# Design review: a minibinder for Nonomuraea immunity protein Imm1

The binder covers a largely hydrophobic surface of Imm1, where helices, strands and loops present aromatic rings, prolines and exposed backbone among a few charged side chains. Its 65 residues meet this surface through two helices and the loop between them.

Target sequence: MPELTADAAKTFITRLEQNFEDAGDWNVQPTLMLITVFAGQDPNTPGTLGVTPVFPSDWISDGQLVADALAAAGPPMLCPLVPEELQVVAVAVAYEAKVLEDPNFGKDARLLYCGLADGTLVGAGRVRGDEANVKTYAPDHPHDTTPAAVRRLAMAVLGGL

Starting binder: NKAIEIVEKEIKIAKKAQAKVLRKMQEAGSLPPFKKLAKEYEEKYKILATLLKIKKILEEIEKKQ

Structure prediction before any mutation:
């Protein structure tokens, strides 16, 4: 099975972020998502990607830092939740954070990070009320704690395939 | 162990049911945050997650015997 490319992942994450924005909800729980295809499908063909969510009660406690919950997650927790007909091709998380840099200091932001098998991350960020910015990060990029945790988790889940 | 075998059979059934819902969601282009199809997925997901917990408990009991 071909690996999901950064370009295909970027297209999918752009749509996924827009869907979160269209829902319009803030102050919501973090969302852990397994990006999947049905066995035999090419993840880079449009329309083949789906999301298999992991419910918050199974991976994160109220008040727990997202990075800590991601660090505790792994293949033994996640792989049994995936039907045999599906294959995981990326791992993503959506969560909220406060902006710590001017000019948007103190504003809410929605962040999505999607980890690929080779350590590539595709990230989307939106300051509340603003437009989204979507970027691809190389496997050796020096990430902050949460995106680094997404990269580690994705490599663990996808490398066990 | 008959209890573990029964639970493993139920896990298979639950995974197949979950896969059917996930196919509907994929065909509909359904993405998080979910609406109607998410309720059906949530139902199937909770059944599978519960069965996995039950299996773990049964395996721990078997080890004590």

Binder helix 1 lies along target P83, L86 and F38, the loop covers target L16, N19 and F20, and helix 2 crosses target P53, F55 and L81. All structures and binding effects here are computed predictions, not measurements. Each step mutates the reference, meaning the best design so far.

## Step 1: R23→M/Y41→F/Y45→S

Binder R23 rests on target F38. Y41 hydrogen-bonds to the target's P53 backbone, and Y45 to its F55 backbone and D58.

The variant's predicted binding falls far below the reference's. No reliable pose emerges. Losing both phenolic hydroxyls and one ring may undermine helix 2, though no mutation is tested alone.

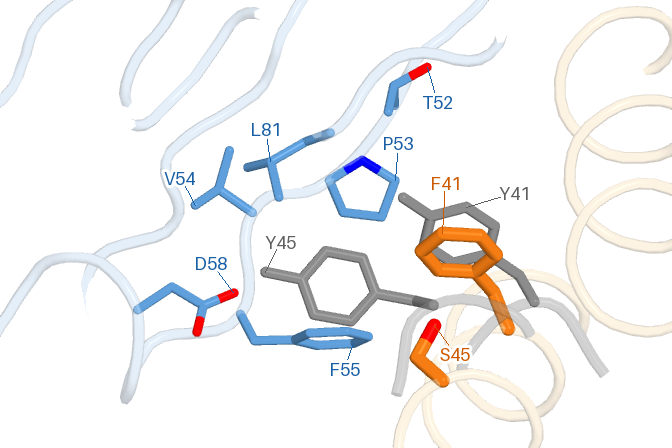
Y45→S and Y41→F near target P53, F55 and D58, with old side chains gray, new ones orange and target residues blue. These views use one predicted model apiece and draw its polar contacts as dashes; only those that persist from model to model count as bonds in the text.

## Step 2: R23→V/E42→R

Binder R23 and E42 lean on target F38 and F55, respectively.

In predicted binding, the variant is impaired. V23 keeps target F38 and adds E85, while R42 still meets target F55. Binder Q26 gains contacts, but K15 and Q18 let go of the target's P80–P83 stretch, which may outweigh those gains.

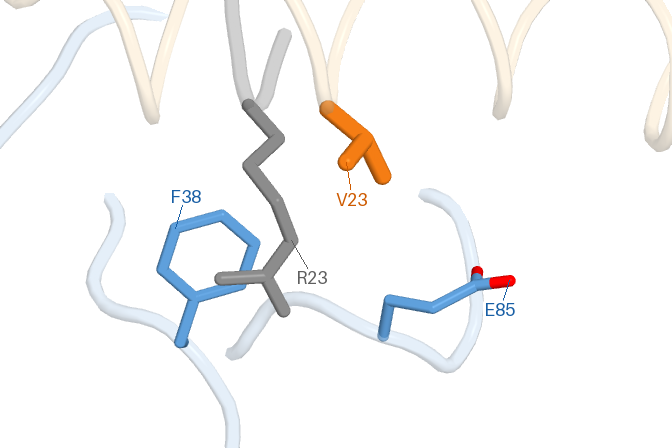
R23→V beside target F38 and E85.

## Step 3: Q26→K/L31→V/E42→D

Binder Q26 hydrogen-bonds to target Q41, L31 nestles among target F12, R15, L16 and N19, and E42 touches target F55.

Swapped into the reference, these mutations severely impair modelled binding. The binder cannot be placed with confidence, so the effects of two shorter side chains and a new positive charge remain unresolved.

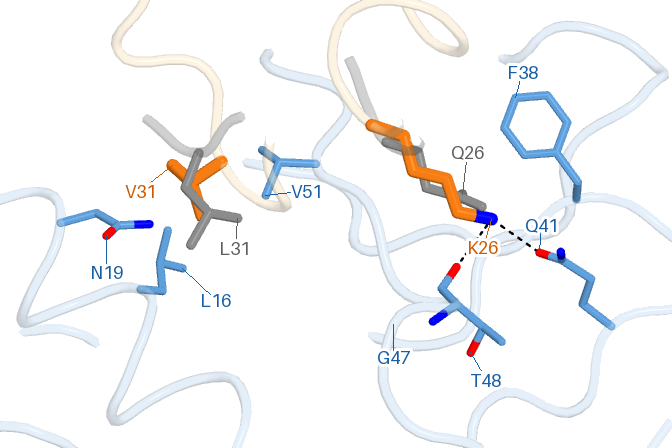
Q26→K and L31→V with target L16, N19, F38 and Q41.

## Step 4: K16→V/P32→W/F34→I

Binder K16 grazes target E85, P32 sits against target L16, F20, M33 and V51, and F34 meets target P53.

The modelled interface is plausibly as stable as before. W32 keeps target F20 and V51 and reaches P53 and F55, while I34 has no lasting contact and V16 stays peripheral. Binder positions 31 and 32 lose their backbone hydrogen bonds to target N19. The large indole may make up for these losses, but the reference stays.

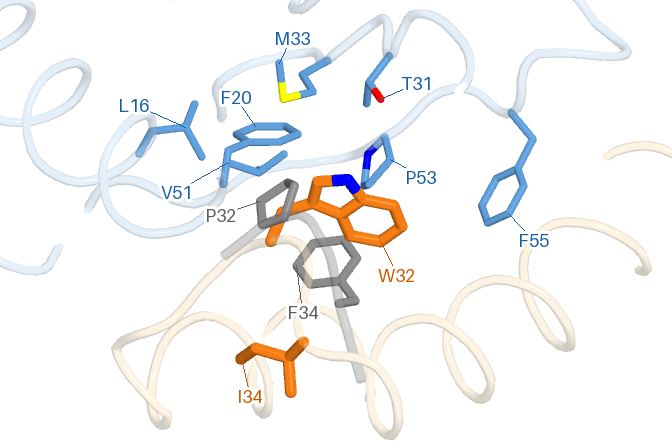
P32→W and F34→I near target F20, V51, P53 and F55.

## Step 5: L22→N/M25→V/L52→I

Binder L22 fits among target T52, P83 and L86, L52 touches target P80, and M25 has no consistent partner.

Relative to the reference, this variant is predicted to bind far worse. Its pose is uncertain. One plausible cause is polar asparagine at a mostly nonpolar site, where it would shed water with little compensation.

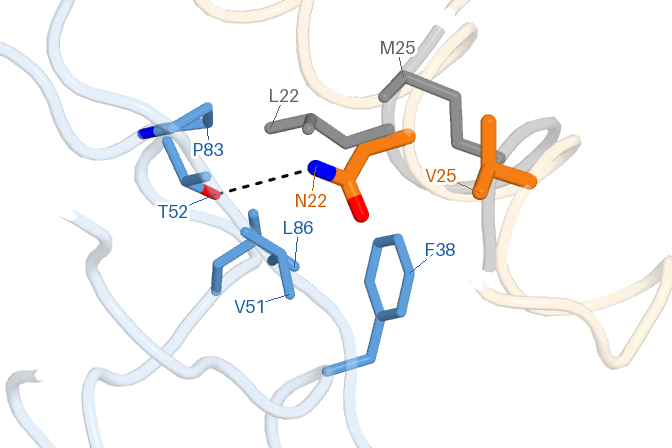
L22→N and M25→V near target T52, P83 and L86.

## Step 6: P33→R/Y45→L

Binder P33 lies against target F20 and A23. Besides making two hydrogen bonds, Y45 contacts target V54, F55, D58 and L81.

The variant's computed binding greatly underperforms the reference's, with no dependable pose. Leucine is hydrophobic but cannot replace tyrosine's hydroxyl, and removing proline may also loosen the loop.

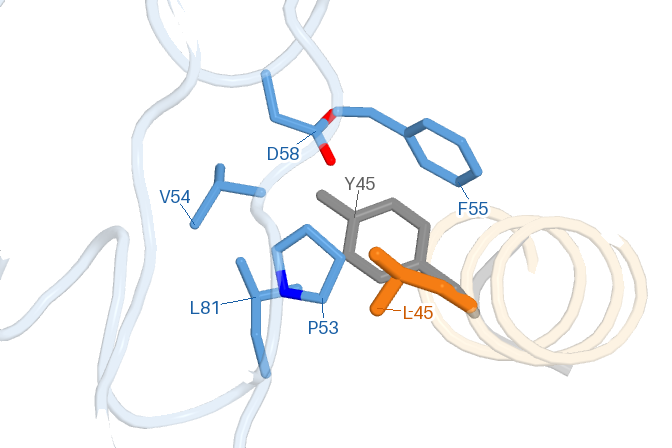
Y45→L among target V54, F55, D58 and L81.

## Step 7: F34→Y/L48→F

Binder F34 touches target P53, and L48 touches target L81.

Binding-wise, the variant is predicted to be impaired. Y34 adds a hydrogen bond to the target's V51 backbone, and F48 reaches target P80. However, binder K15 and Y41 lose their bonds to the target backbone, and Y45 leaves target V54. The added bulk may unsettle neighbouring contacts.

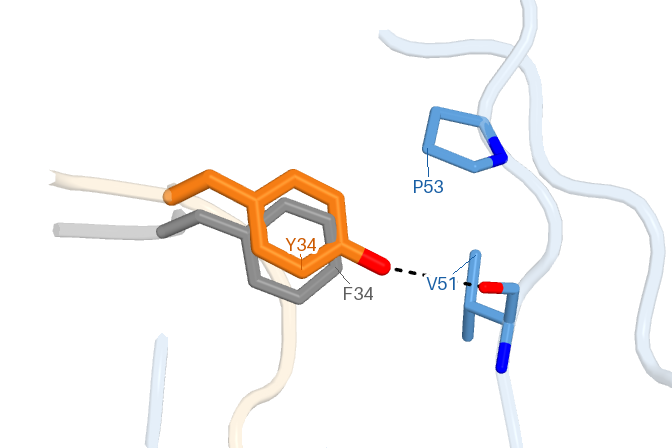
F34→Y beside target V51 and P53.

## Step 8: K16→E/A49→E

Binder K16 only brushes target E85, as A49 does target D58 and L81.

Introduced into the reference, the pair sharply weakens predicted binding. No trustworthy pose results, but both glutamates would sit near acidic target residues, making charge repulsion a reasonable inference.

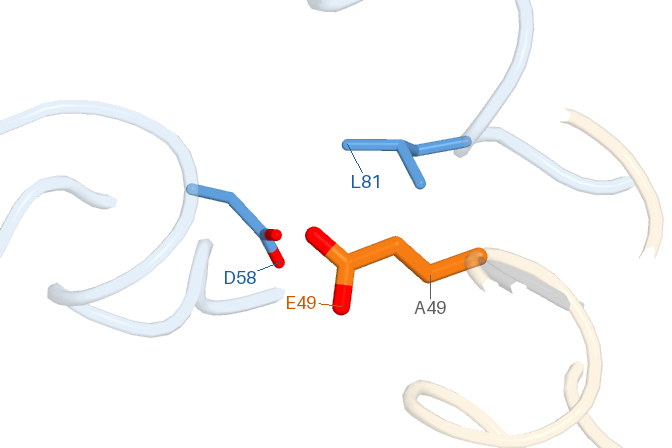
A49→E overlaid on the reference pose, near target D58 and L81.

## Step 9: K15→F/L52→F

Binder K15 hydrogen-bonds to the target's P80 backbone and lies along its P83, while L52 rests on target P80.

The modelled interface is plausibly much less stable, and the binder's placement is unclear. Phenylalanine cannot donate lysine's hydrogen bond, and two new rings may crowd target P80.

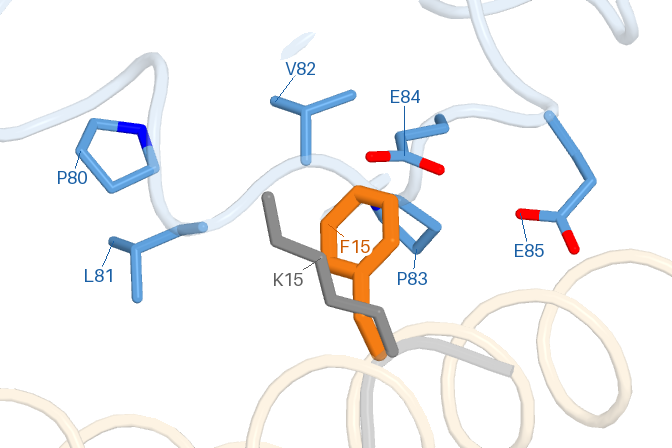
K15→F overlaid on the reference pose, along target P80 to E85.

## Step 10: L31→D/P32→V

Binder L31 and P32 together cover target F12, L16, F20 and M33, and both bond through their backbones to target N19.

Relative to the reference, the variant is expected to bind worse. D31 merely skims target N19, while V32 keeps its backbone bond but packs only against target V51. The pose shifts, with binder K15 and Q18 losing contacts as M25 and Q26 gain others. Lost hydrophobic coverage is the likely cost.

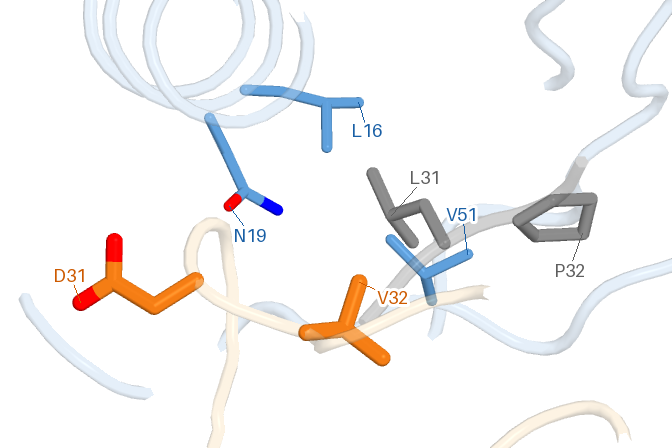
L31→D and P32→V near target L16, N19 and V51, with the reference overlaid on the variant's pose.

## Step 11: P33→A/Y41→R/Y45→M

Binder P33 meets target F20 and A23, while Y41 and Y45 both press against target F55 and bond to nearby backbone.

The variant's predicted binding trails the reference's by a wide margin, and no convincing pose appears. Flexible side chains may be poor substitutes for the two rings, although the proline mutation could contribute.

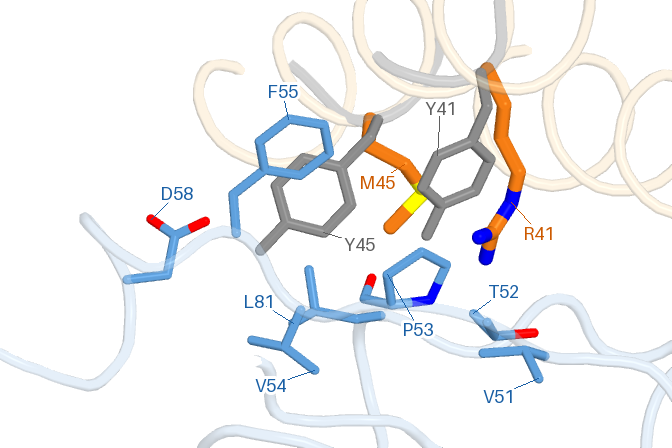
Y41→R and Y45→M overlaid on the reference pose, near target P53, F55 and D58.

## Step 12: Q18→Y/Q26→A

Binder Q18 touches target P83. Q26 contacts target F38 and T48 and hydrogen-bonds to target Q41.

In computed binding, the variant is improved, and it becomes the reference. Y18 spans target T52 and P83, apparently taking over contacts that binder L22 and K15 lose. A26 hardly reaches target F38, and binder K46 picks up target F55. The ring's broad packing may more than repay the lost glutamine contacts, though neither mutation is isolated.

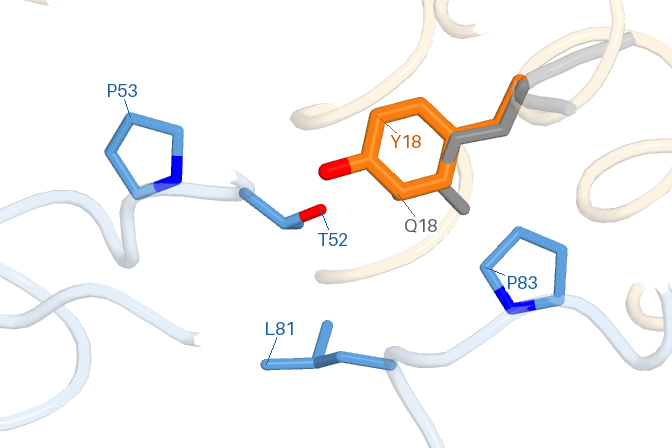
Q18→Y with target T52, P53, L81 and P83.

## Step 13: A38→G/Y41→W

Binder A38, in the loop, has no regular target contact. Y41 lies on target P53 and F55 and bonds to the P53 backbone.

Swapped into the reference, the pair boosts predicted binding and is carried forward. W41 keeps both packing partners without the hydrogen bond, G38 remains free of the target, and binder P32 loses target L16. A larger ring or a more adaptable loop could improve the fit, but the contacts do not show which.

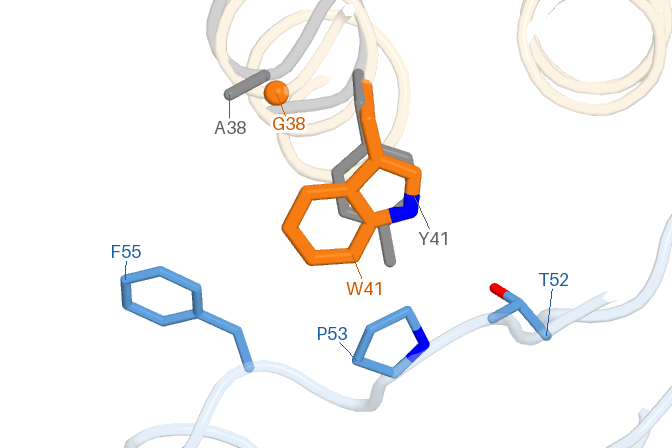
Y41→W and A38→G near target T52, P53 and F55.

## Step 14: S30→A/E43→V/K44→N

Binder S30 is in the loop, and E43 and K44 are in helix 2. None consistently touches the target.

The modelled interface is plausibly more stable, and all three mutations join the reference. The new residues also make no lasting contact, yet binder K15 gains packing against target P80 and P83, and A19 against target E85. The effect seems indirect, and its cause is unclear.

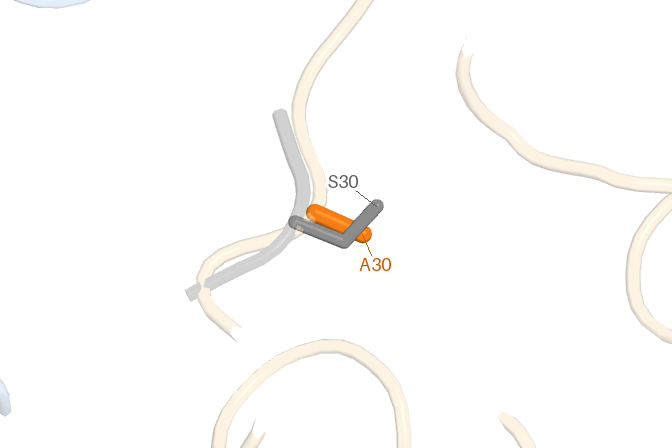
S30→A, with no target residue close enough to draw.

## Step 15: L31→W/P33→A

Binder L31 now contacts target F12, R15, L16, N19 and V51, while P33 covers target F20 and A23.

Relative to the reference, the variant is predicted to bind far worse. W31 leaves most of leucine's site for target F20, T31, V51 and P53, and A33 disengages. Binder positions 31 and 32 lose their bonds to target N19. Tryptophan may be too large for the site, with the missing proline further disturbing the loop.

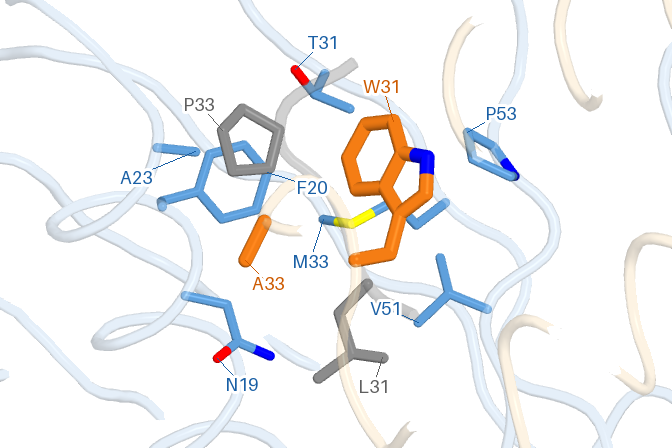
L31→W and P33→A among target N19, F20, A23 and V51.

## Step 16: M25→F/L31→V

Binder M25 lightly touches target V51, which L31 contacts along with the target's F12–N19 stretch.

The variant's computed binding underperforms the reference's. V31 retains leucine's partners except target R15, and F25 finds no stable partner. Binder K15, K36 and E42 lose contacts with target P80, N19 and F55, respectively. Valine may be too short, though F25 could share responsibility.

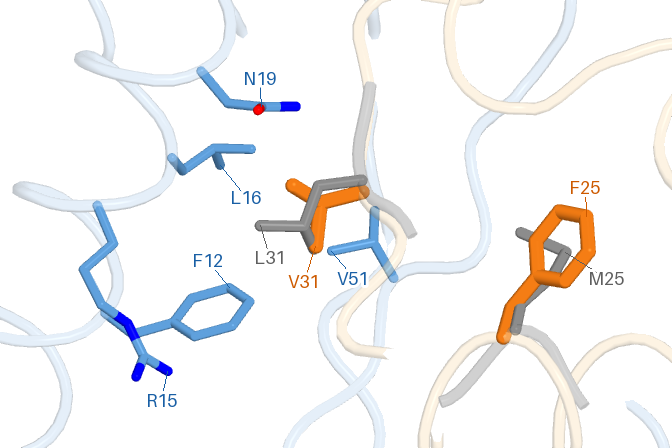
L31→V and M25→F near target F12, R15, L16, N19 and V51.

## The final design: Q18→Y/Q26→A/S30→A/A38→G/Y41→W/E43→V/K44→N

The best design comes from step 14 and includes the mutations of steps 12 and 13. It is predicted to bind far better than the start, with a confidently modelled interface.

Final binder: NKAIEIVEKEIKIAKKAYAKVLRKMAEAGALPPFKKLGKEWEVNYKILATLLKIKKILEEIEKKQ

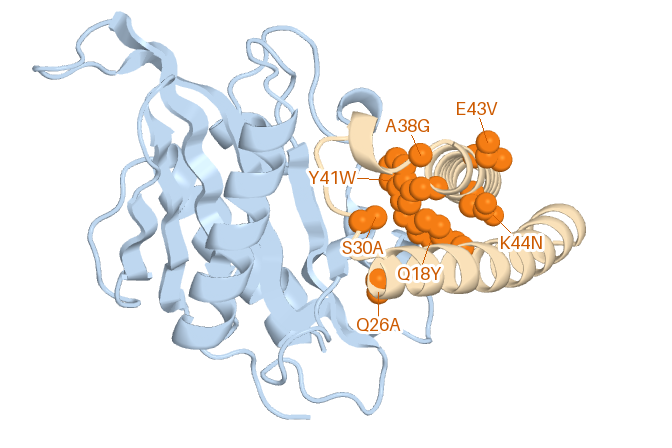
The final complex, with the target pale blue, the binder pale orange and side chains that differ from the start as orange spheres.

## What Imm1 wants from a binder

Because mutations come in groups, preferences at single positions are inferences. On helix 1, the predictions favor K15 donating a hydrogen bond to the target's P80 backbone, with aromatic Y18 and aliphatic L22 around target P83. The hydrogen bond from binder position 26 appears dispensable.

In the loop, they favor a medium-sized hydrophobe, leucine, at 31, followed by P32 and P33 over target F20, with backbone bonds to target N19. Position 32 tolerates tryptophan in one combination. In the final model, F34 covers target P53 to P56.

On helix 2, they favor a large aromatic at 41 against target P53 and F55, and tyrosine at 45 for both packing and hydrogen bonding. Leucines at 48 and 52 suit the target's P80–L81 patch. Binder K35 and K53 form salt bridges with target D25 and D58, though neither is varied.

The predictions disfavor every variant that replaces binder L31, P33 or Y45. They also argue against a polar residue at 22, phenylalanine at 15, 48 or 52, and acidic side chains facing target D58 and E85.